We began with an antibody Fv modelled against a DksA/TraR C4-type zinc finger domain-containing protein from bacterial candidate phyla.

Target: MNTKQYQQALEDEQHIVVAELRTLGVENPENPGDWITTSSGVNEADENVVADRTEDWAARRATLALLETRYKNIIRALNKIEAGTYGTCEICNNAIETARLDANPAARTCKTHLEAEGELEN

Starting design: VH: EVKLEESGGGLVQPGGSMKLSCAASGFTFKFYEMDWVRQSPEKGLEWVAEISAKYRSYATNYAESVKGRFTISRDDSRSVVYLQMNNLKPEDTGIYYCTGYYFYYWGQGTTLTVSS VL: DIVLTQSPASLAVSLGQRATISCRASESVSANGINRMNWFQQKAGQPPKFLIYAASLLLSGVPARFSGSGSGTDFSLIIHPVEEDDTAVYFCQQSFQKPITFGGGTKLEIK

This is the structural model for those sequences.
Amino acid sequence: MNTKQYQQALEDEQHIVVAELRTLGVENPENPGDWITTSSGVNEADENVVADRTEDWAARRATLALLETRYKNIIRALNKIEAGTYGTCEICNNAIETARLDANPAARTCKTHLEAEGELEN
Amino acid sequence: EVKLEESGGGLVQPGGSMKLSCAASGFTFKFYEMDWVRQSPEKGLEWVAEISAKYRSYATNYAESVKGRFTISRDDSRSVVYLQMNNLKPEDTGIYYCTGYYFYYWGQGTTLTVSS
Amino acid sequence: DIVLTQSPASLAVSLGQRATISCRASESVSANGINRMNWFQQKAGQPPKFLIYAASLLLSGVPARFSGSGSGTDFSLIIHPVEEDDTAVYFCQQSFQKPITFGGGTKLEIK
Repeated sequence: MNTKQYQQALEDEQHIVVAELRTLGVENPENPGDWITTSSGVNEADENVVADRTEDWAARRATLALLETRYKNIIRALNKIEAGTYGTCEICNNAIETARLDANPAARTCKTHLEAEGELEN
Repeated sequence: EVKLEESGGGLVQPGGSMKLSCAASGFTFKFYEMDWVRQSPEKGLEWVAEISAKYRSYATNYAESVKGRFTISRDDSRSVVYLQMNNLKPEDTGIYYCTGYYFYYWGQGTTLTVSS
Repeated sequence: DIVLTQSPASLAVSLGQRATISCRASESVSANGINRMNWFQQKAGQPPKFLIYAASLLLSGVPARFSGSGSGTDFSLIIHPVEEDDTAVYFCQQSFQKPITFGGGTKLEIK
């Protein structure tokens, strides 16, 4: 399999995903790919302000979690390209469909195991 | 164990040139920005230069005090970052640290002395 | 450039007491609820060692007697109780905007 086009697509997306992660939090320097957001400026004197900031913080944490998963999958795929193992389903070991890799170069599973992909460890 | 090992420092006259090297091991070098930071008694810790990873097209940035004189580069296949320093001035004297992984890892430093 | 001003320049503290080191930024280093201020420890003859990121988050292996706080322009590193091993120079560092900058350092000595 020629992986050059997939490597370039993964690197392009890595750039976008890292830029978004940096607006939302900080990377834990001891655990690459583990991003943390913190809240500051919470005003304890006003429950409506505290509630609004809590809801905004929760939405930001949810977005961060999705981007962290995407980041880790991108890095995993790039490592598989270097190791020569790219394009194999992590559940059944069959080849991942070319159409699926064309649409999502960081796919971890074939179409048969699409729903199980979210249960894989990061 | 992560290691960053600088080399290439020494004594050089004003206007001279020197090239520093930093060999990295123990982490996936190719995914991370690398930086040079120098330290002197007069100026303390001073960030000098950065070079990004391939996914950011190896973009570079320099402190204003060294712009046009210093060039940072990297070789991902050898896990080495370089600092080419030209037209050196006495103000460039100090300990030069290679640092990576967003300043989590530091080498032991290599000393540059620019003096006549 | 964001100038970081540390105070005091040097500090002598008895064993078991509290050391407080301040870092003031010339502009806010906080946005989106994130404080991009870090703290480093440098012992004689060694490179800087990363202690605290995001103003208050300790790296593993850093003793719990170290703590960080602050937001915006005003930040503190607190060591309590101070031990002999804490003799070092402490630097703050902002990663909010380029160029990244360091504070001038605070030398902590144990009486």

Nothing was measured: all structures and binding effects were computed. Binder residues are marked HC (heavy chain) or LC (light chain), the rest belong to the target, and numbering is sequential along each chain.

The antibody straddled helices and a loop. On the helices, HC Lys30 and HC Lys54 formed salt bridges with Glu82 and Glu11, while HC Phe31 and HC Tyr55 supplied aromatic packing. The target's Gly25–Thr38 loop met both chains, with HC Tyr101, HC Tyr104 and LC Tyr53 gathered around Pro29. Each candidate was built on the best design so far, the template.

The first candidate carried LC p.Gly33Ile and LC p.Tyr53Asp and was predicted to bind far more loosely than the template. The backbone of LC Gly33, in CDR-L1, had hydrogen-bonded to Thr38, while framework residue LC Tyr53 had covered Val26, Asn28, Pro29 and Ile36. No reliable pose emerged. A carboxylate may have suited that largely nonpolar patch poorly, but either change could have been responsible.

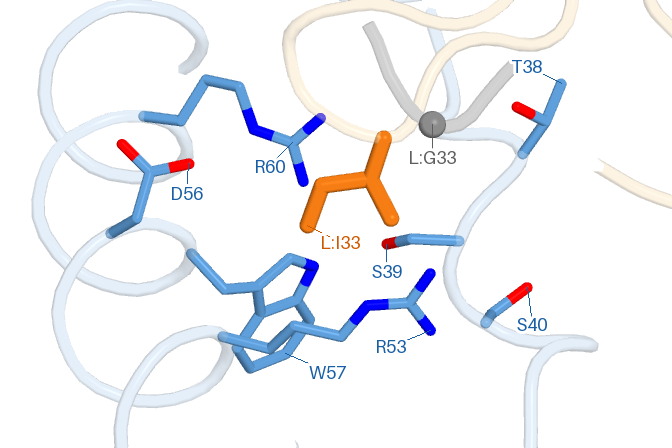
LC p.Gly33Ile near target Thr38, Trp57 and Arg60, with the old residue gray, the new orange and the target blue. Dashes in these pictures mark polar contacts in a single prediction; only those that persist from model to model count as bonds in the text.

The binder with HC p.Lys30Arg and LC p.Ile100Pro was predicted to outbind the template. In CDR-H1, arginine gave up lysine's salt bridge but still lay against Glu82 and hydrogen-bonded to Asn79, plausibly helped by its longer reach. HC Tyr101 also gained a bond to the Asn28 backbone. LC position 100, in CDR-L3, made no steady contact before or after, though an indirect contribution remained possible. Both changes entered the template.

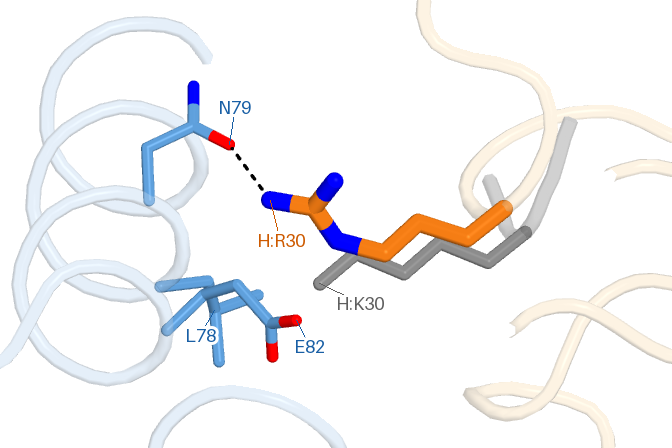
HC p.Lys30Arg beside target Leu78, Asn79 and Glu82.

With HC p.Tyr101Ala and LC p.Leu59Ser, modelled binding deteriorated versus the template. HC Tyr101, in CDR-H3, had engaged Glu27, Asn28, Pro29 and Pro32; alanine held none of them. In CDR-L2, serine traded leucine's packing against Pro29 and Glu30 for a hydrogen bond to Glu30, and HC Tyr104 bonded there too. Those polar gains apparently could not repay the lost contacts, and the pair was dropped.

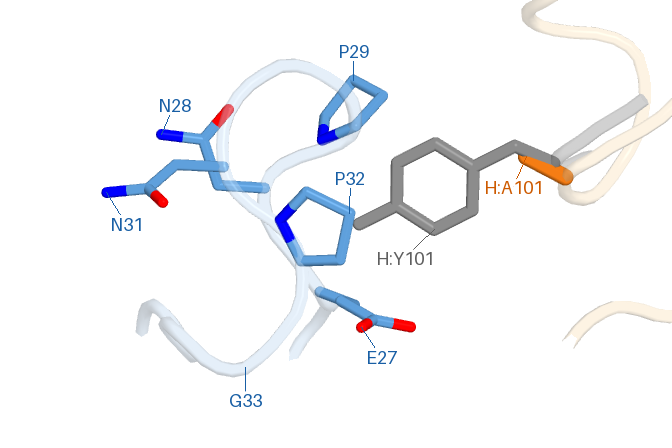
HC p.Tyr101Ala along the target loop at Glu27, Pro29 and Pro32.

Given HC p.Tyr55Arg and LC p.Gly33Ala, the candidate was expected to fall far short of the template in binding. HC Tyr55, in CDR-H2, had rested across Glu11, Gln14, His15 and Val18. Flexible, charged arginine might have replaced that flat ring poorly, or alanine might have disturbed the backbone bond to Thr38. Without a dependable pose, neither idea could be checked, and the template stood.

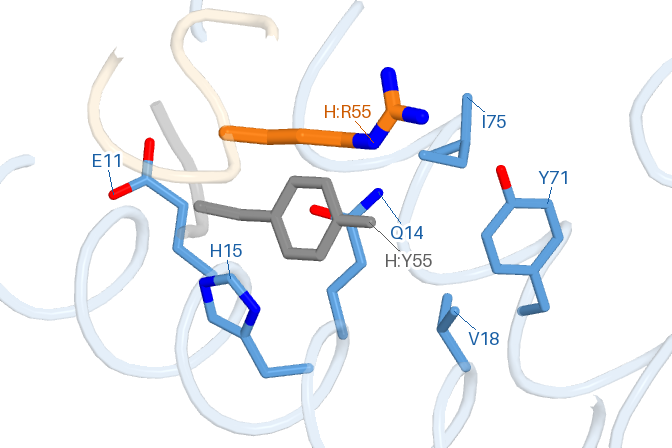
HC p.Tyr55Arg with target Glu11, Gln14, His15 and Val18.

Together, HC p.Tyr104Val and LC p.Gly33Gln had essentially no effect on predicted binding. Valine, in CDR-H3, kept the Pro29 contact but lost Glu30, and glutamine preserved the backbone bond to Thr38. Glycine was therefore not indispensable at LC position 33, which shifted suspicion toward the changes previously paired with it. Neither change was kept.

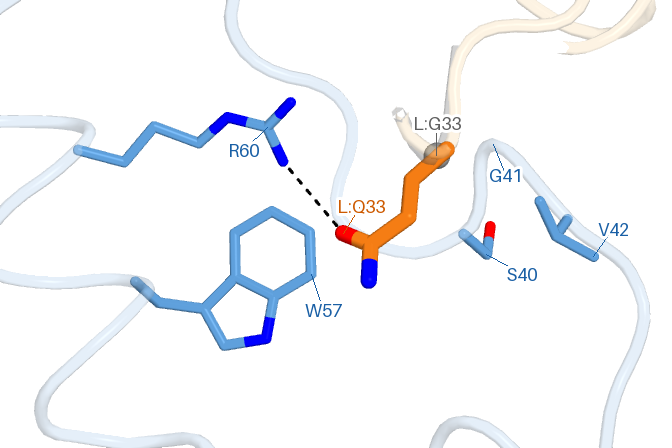
LC p.Gly33Gln near target Ser40, Trp57 and Arg60.

The HC p.Arg30Thr candidate's affinity was estimated to be far lower than the template's. Threonine lost both the Asn79 hydrogen bond and the Glu82 contact, probably because it was too short to reach the helix. This change came alone, so the loss could be assigned to it. Arginine stayed.

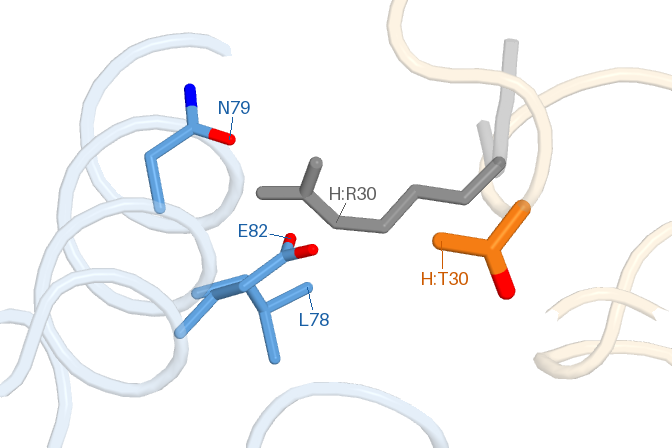
HC p.Arg30Thr opposite target Leu78, Asn79 and Glu82.

Next came HC p.Tyr104Glu with LC p.Tyr53Asn, predicted to be a much looser binder than the template. Two rings that had flanked Pro29 gave way to polar groups, and the complex could not be placed with confidence. Glutamate might also have been repelled by target Glu30. Both changes were discarded.

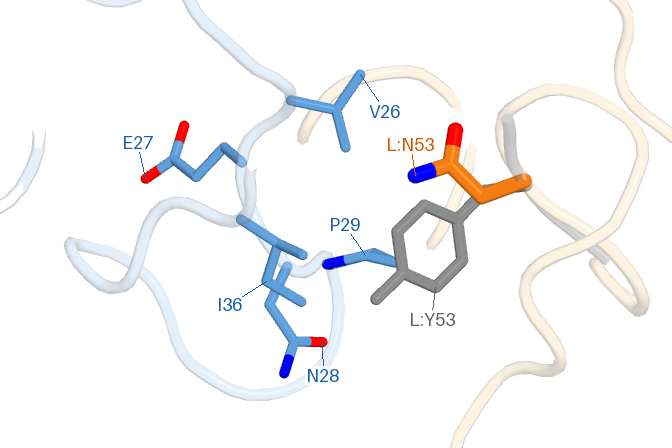
LC p.Tyr53Asn, laid onto the earlier design's pose, near target Val26, Pro29 and Ile36.

The binder with HC p.Tyr55Phe and LC p.Tyr53Ala was computed to underperform the template. Phenylalanine retained the helix contacts, whereas alanine only grazed Pro29 and lost Val26, Asn28 and Ile36. That made the missing LC ring the likelier cause, although losing the HC hydroxyl could also have mattered. Both tyrosines remained.

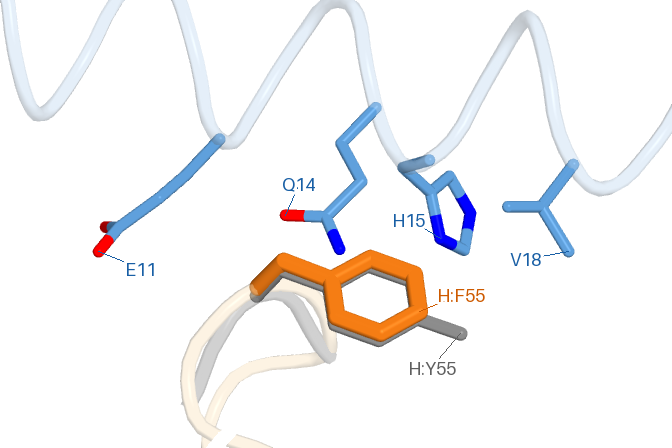
HC p.Tyr55Phe against target Glu11, Gln14, His15 and Val18.

With HC p.Tyr55Arg and LC p.Gly33Pro, predicted binding deteriorated sharply versus the template, which was retained. No trustworthy pose was found. Proline restricts the backbone and lacks an amide hydrogen, so it could have upset the Thr38 bond. However, this arginine had now accompanied large losses with two different partners, suggesting that the helix preferred a ring.

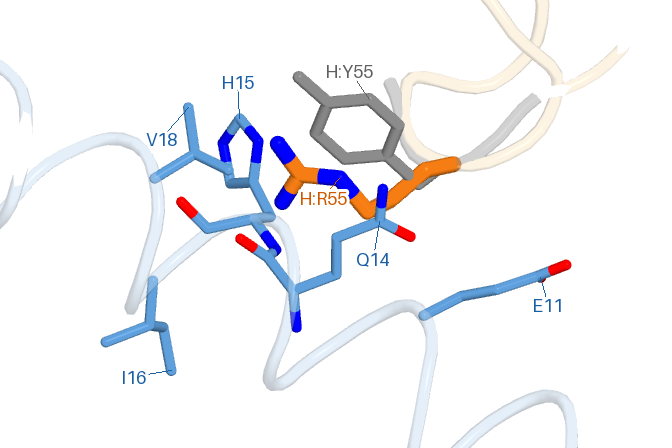
HC p.Tyr55Arg, overlaid on the earlier design's pose, near target Glu11, His15 and Val18.

Given LC p.Asn32Gln, the candidate was expected to roughly equal the template in binding. This CDR-L1 residue bonded to Arg60 through its backbone before and after, which probably explained why an extra side-chain methylene mattered little. Asparagine stayed.

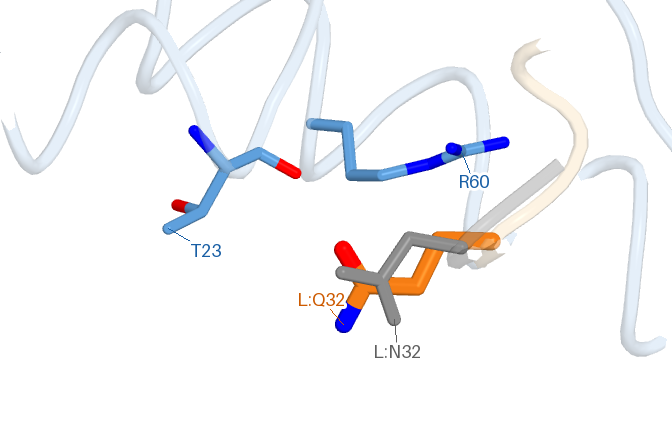
LC p.Asn32Gln with target Thr23 and Arg60.

HC p.Tyr101Leu with LC p.Ser95Thr improved predicted binding. Leucine kept Pro29 and Pro32 but surrendered tyrosine's hydrogen bonds to Glu27 and Asn28. LC position 95, in CDR-L3, had no steady contact either way, and some LC packing on Asn28 and Pro29 disappeared. The contacts thus did not explain the gain, although comparison with the earlier alanine suggested that nonpolar bulk against the prolines mattered more than those bonds. Both changes were carried forward.

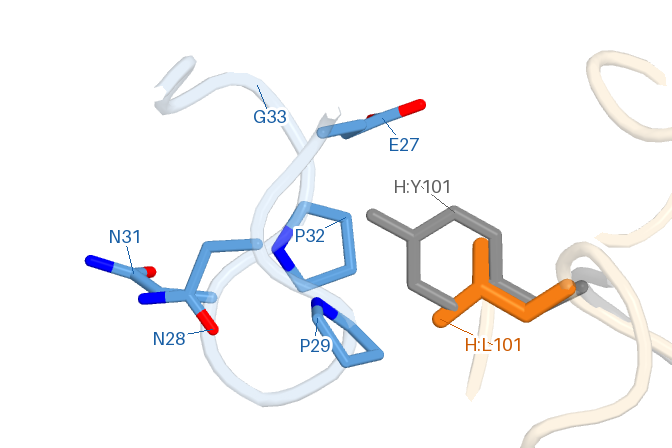
HC p.Tyr101Leu beside target Glu27, Asn28, Pro29 and Pro32.

For HC p.Tyr55Phe with HC p.Tyr104Gln, affinity was estimated to be far lower than the new template's. Yet both positions kept their packing partners, and glutamine added a bond to the Glu30 backbone, so the contacts offered no explanation. Burying a polar amide or removing the hydroxyl at HC position 55 might have been costly. The pair was set aside.

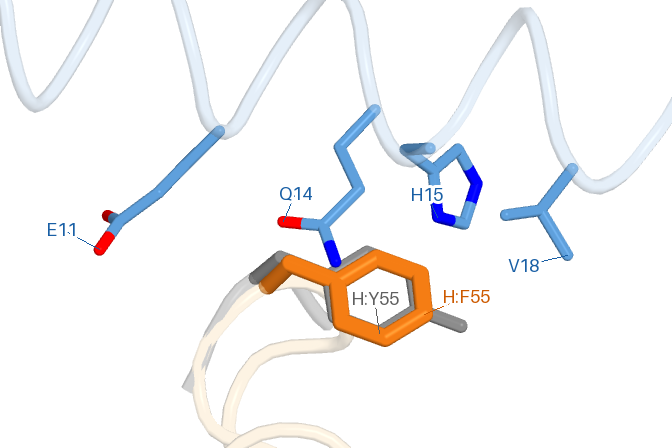
HC p.Tyr55Phe along the target helix at Glu11, Gln14, His15 and Val18.

HC p.Arg56Ser left the binder on par with the template in predicted binding. In CDR-H2, arginine had leaned on His15, and serine hydrogen-bonded to it instead. One interaction may simply have offset the other, and the template was unchanged.

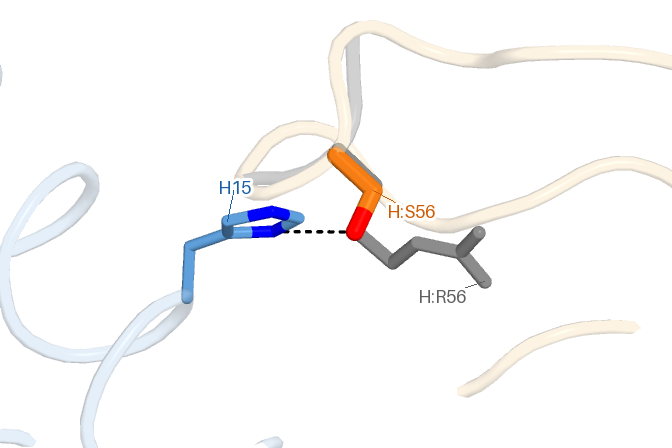
HC p.Arg56Ser next to target His15.

The binder with HC p.Ser52Ala was predicted to approximately match the template. Neither side chain at this CDR-H2 position steadily touched the target, so the hydroxyl apparently contributed little. The change was not adopted.

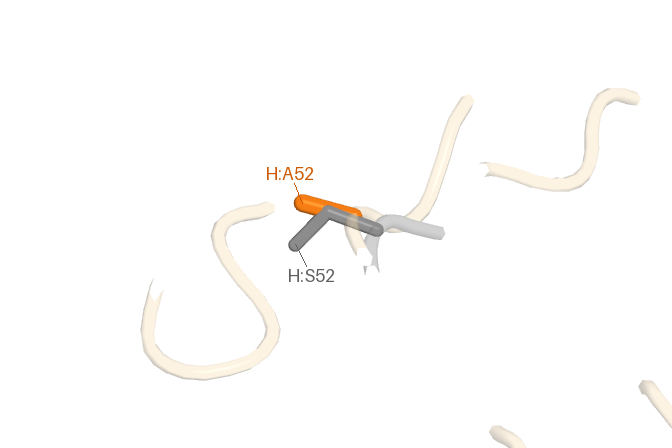
HC p.Ser52Ala, with no target residue close enough to draw.

With HC p.Thr28Pro, modelled binding improved over the template. Threonine had only brushed Asn79, and proline made no steady contact, but nearby HC Tyr32 gained packing against Glu27. Proline's constrained backbone may have settled CDR-H1 into a favorable shape. This candidate became the template.

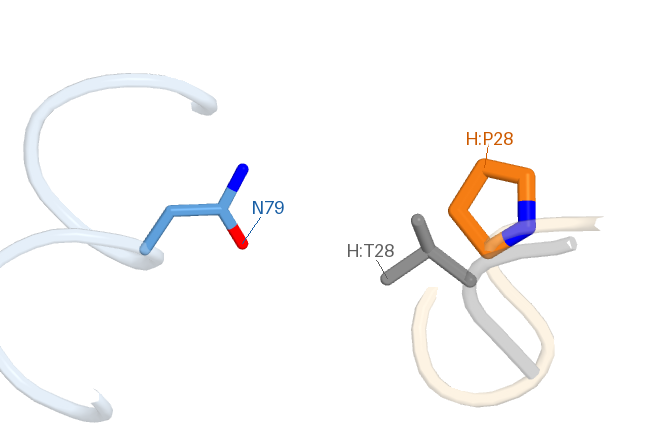
HC p.Thr28Pro near target Asn79.

Given LC p.Ser60Gly, the candidate was expected to bind about as well as the template. This CDR-L2 position lost its side-chain hydrogen bond to Glu30 but kept the backbone one, suggesting that the hydroxyl was dispensable. Serine was retained.

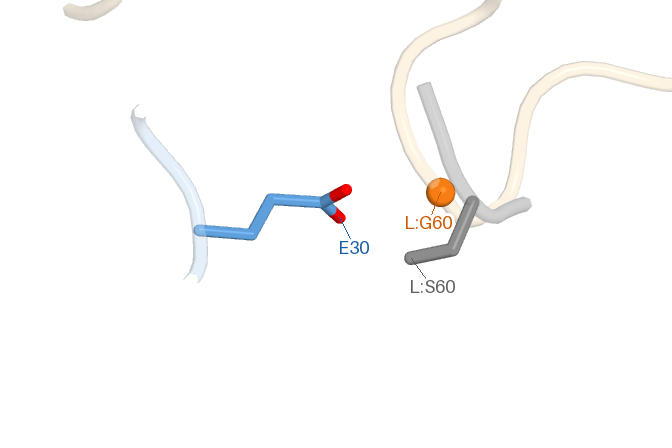
LC p.Ser60Gly beside target Glu30.

HC p.Glu33Asp with HC p.Ser52Ala had no appreciable effect on computed binding. One shortened an acid in CDR-H1 and the other removed a hydroxyl in CDR-H2. Neither position steadily contacted the target before or after, consistent with that tolerance, and the template stood.

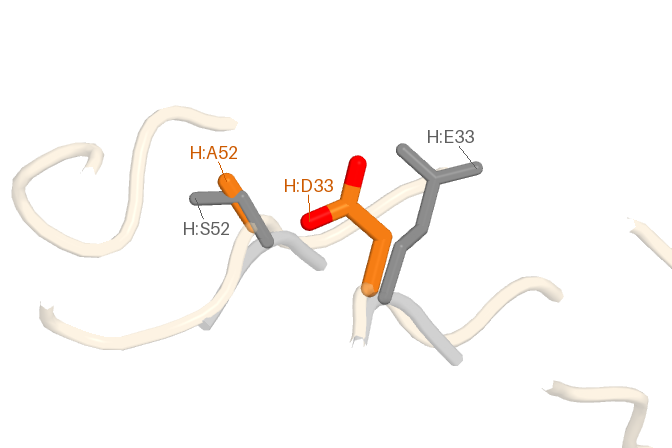
HC p.Glu33Asp and HC p.Ser52Ala, with no target residue within drawing range.

The best design therefore combined HC p.Thr28Pro, HC p.Lys30Arg and HC p.Tyr101Leu with LC p.Ser95Thr and LC p.Ile100Pro. It was predicted to bind far better than the starting design, with a confidently modelled interface.

Final design: VH: EVKLEESGGGLVQPGGSMKLSCAASGFPFRFYEMDWVRQSPEKGLEWVAEISAKYRSYATNYAESVKGRFTISRDDSRSVVYLQMNNLKPEDTGIYYCTGLYFYYWGQGTTLTVSS VL: DIVLTQSPASLAVSLGQRATISCRASESVSANGINRMNWFQQKAGQPPKFLIYAASLLLSGVPARFSGSGSGTDFSLIIHPVEEDDTAVYFCQQTFQKPPTFGGGTKLEIK

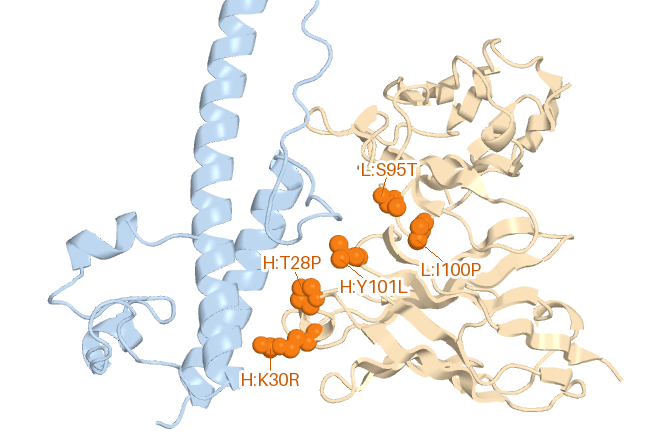
The whole final complex, with the target pale blue, the binder pale orange and side chains differing from the start as orange spheres.

So what did this target want? On the helices, the predictions favored a long hydrogen-bond donor, HC Arg30, reaching Asn79 and Glu82, with proline nearby at HC position 28. They also favored keeping HC Tyr55 across His15 and Val18. HC Phe31 and HC Lys54 provided packing and a salt bridge, but were never varied.

On the loop, the predictions favored nonpolar coverage: LC Tyr53 over Val26 and Pro29, HC Leu101 against Pro29 and Pro32, and tyrosine, or perhaps valine, at HC position 104. LC positions 32, 33 and 60 bonded through their backbones and tolerated some substitution.

The clearest thing to avoid was shortening HC Arg30 to threonine. Paired changes also argued, less directly, against small or polar replacements for LC Tyr53, arginine or even phenylalanine at HC position 55, alanine at HC position 101, and glutamate or glutamine at HC position 104. Around the target's prolines, the predictions favored keeping nonpolar side chains over adding hydrogen bonds.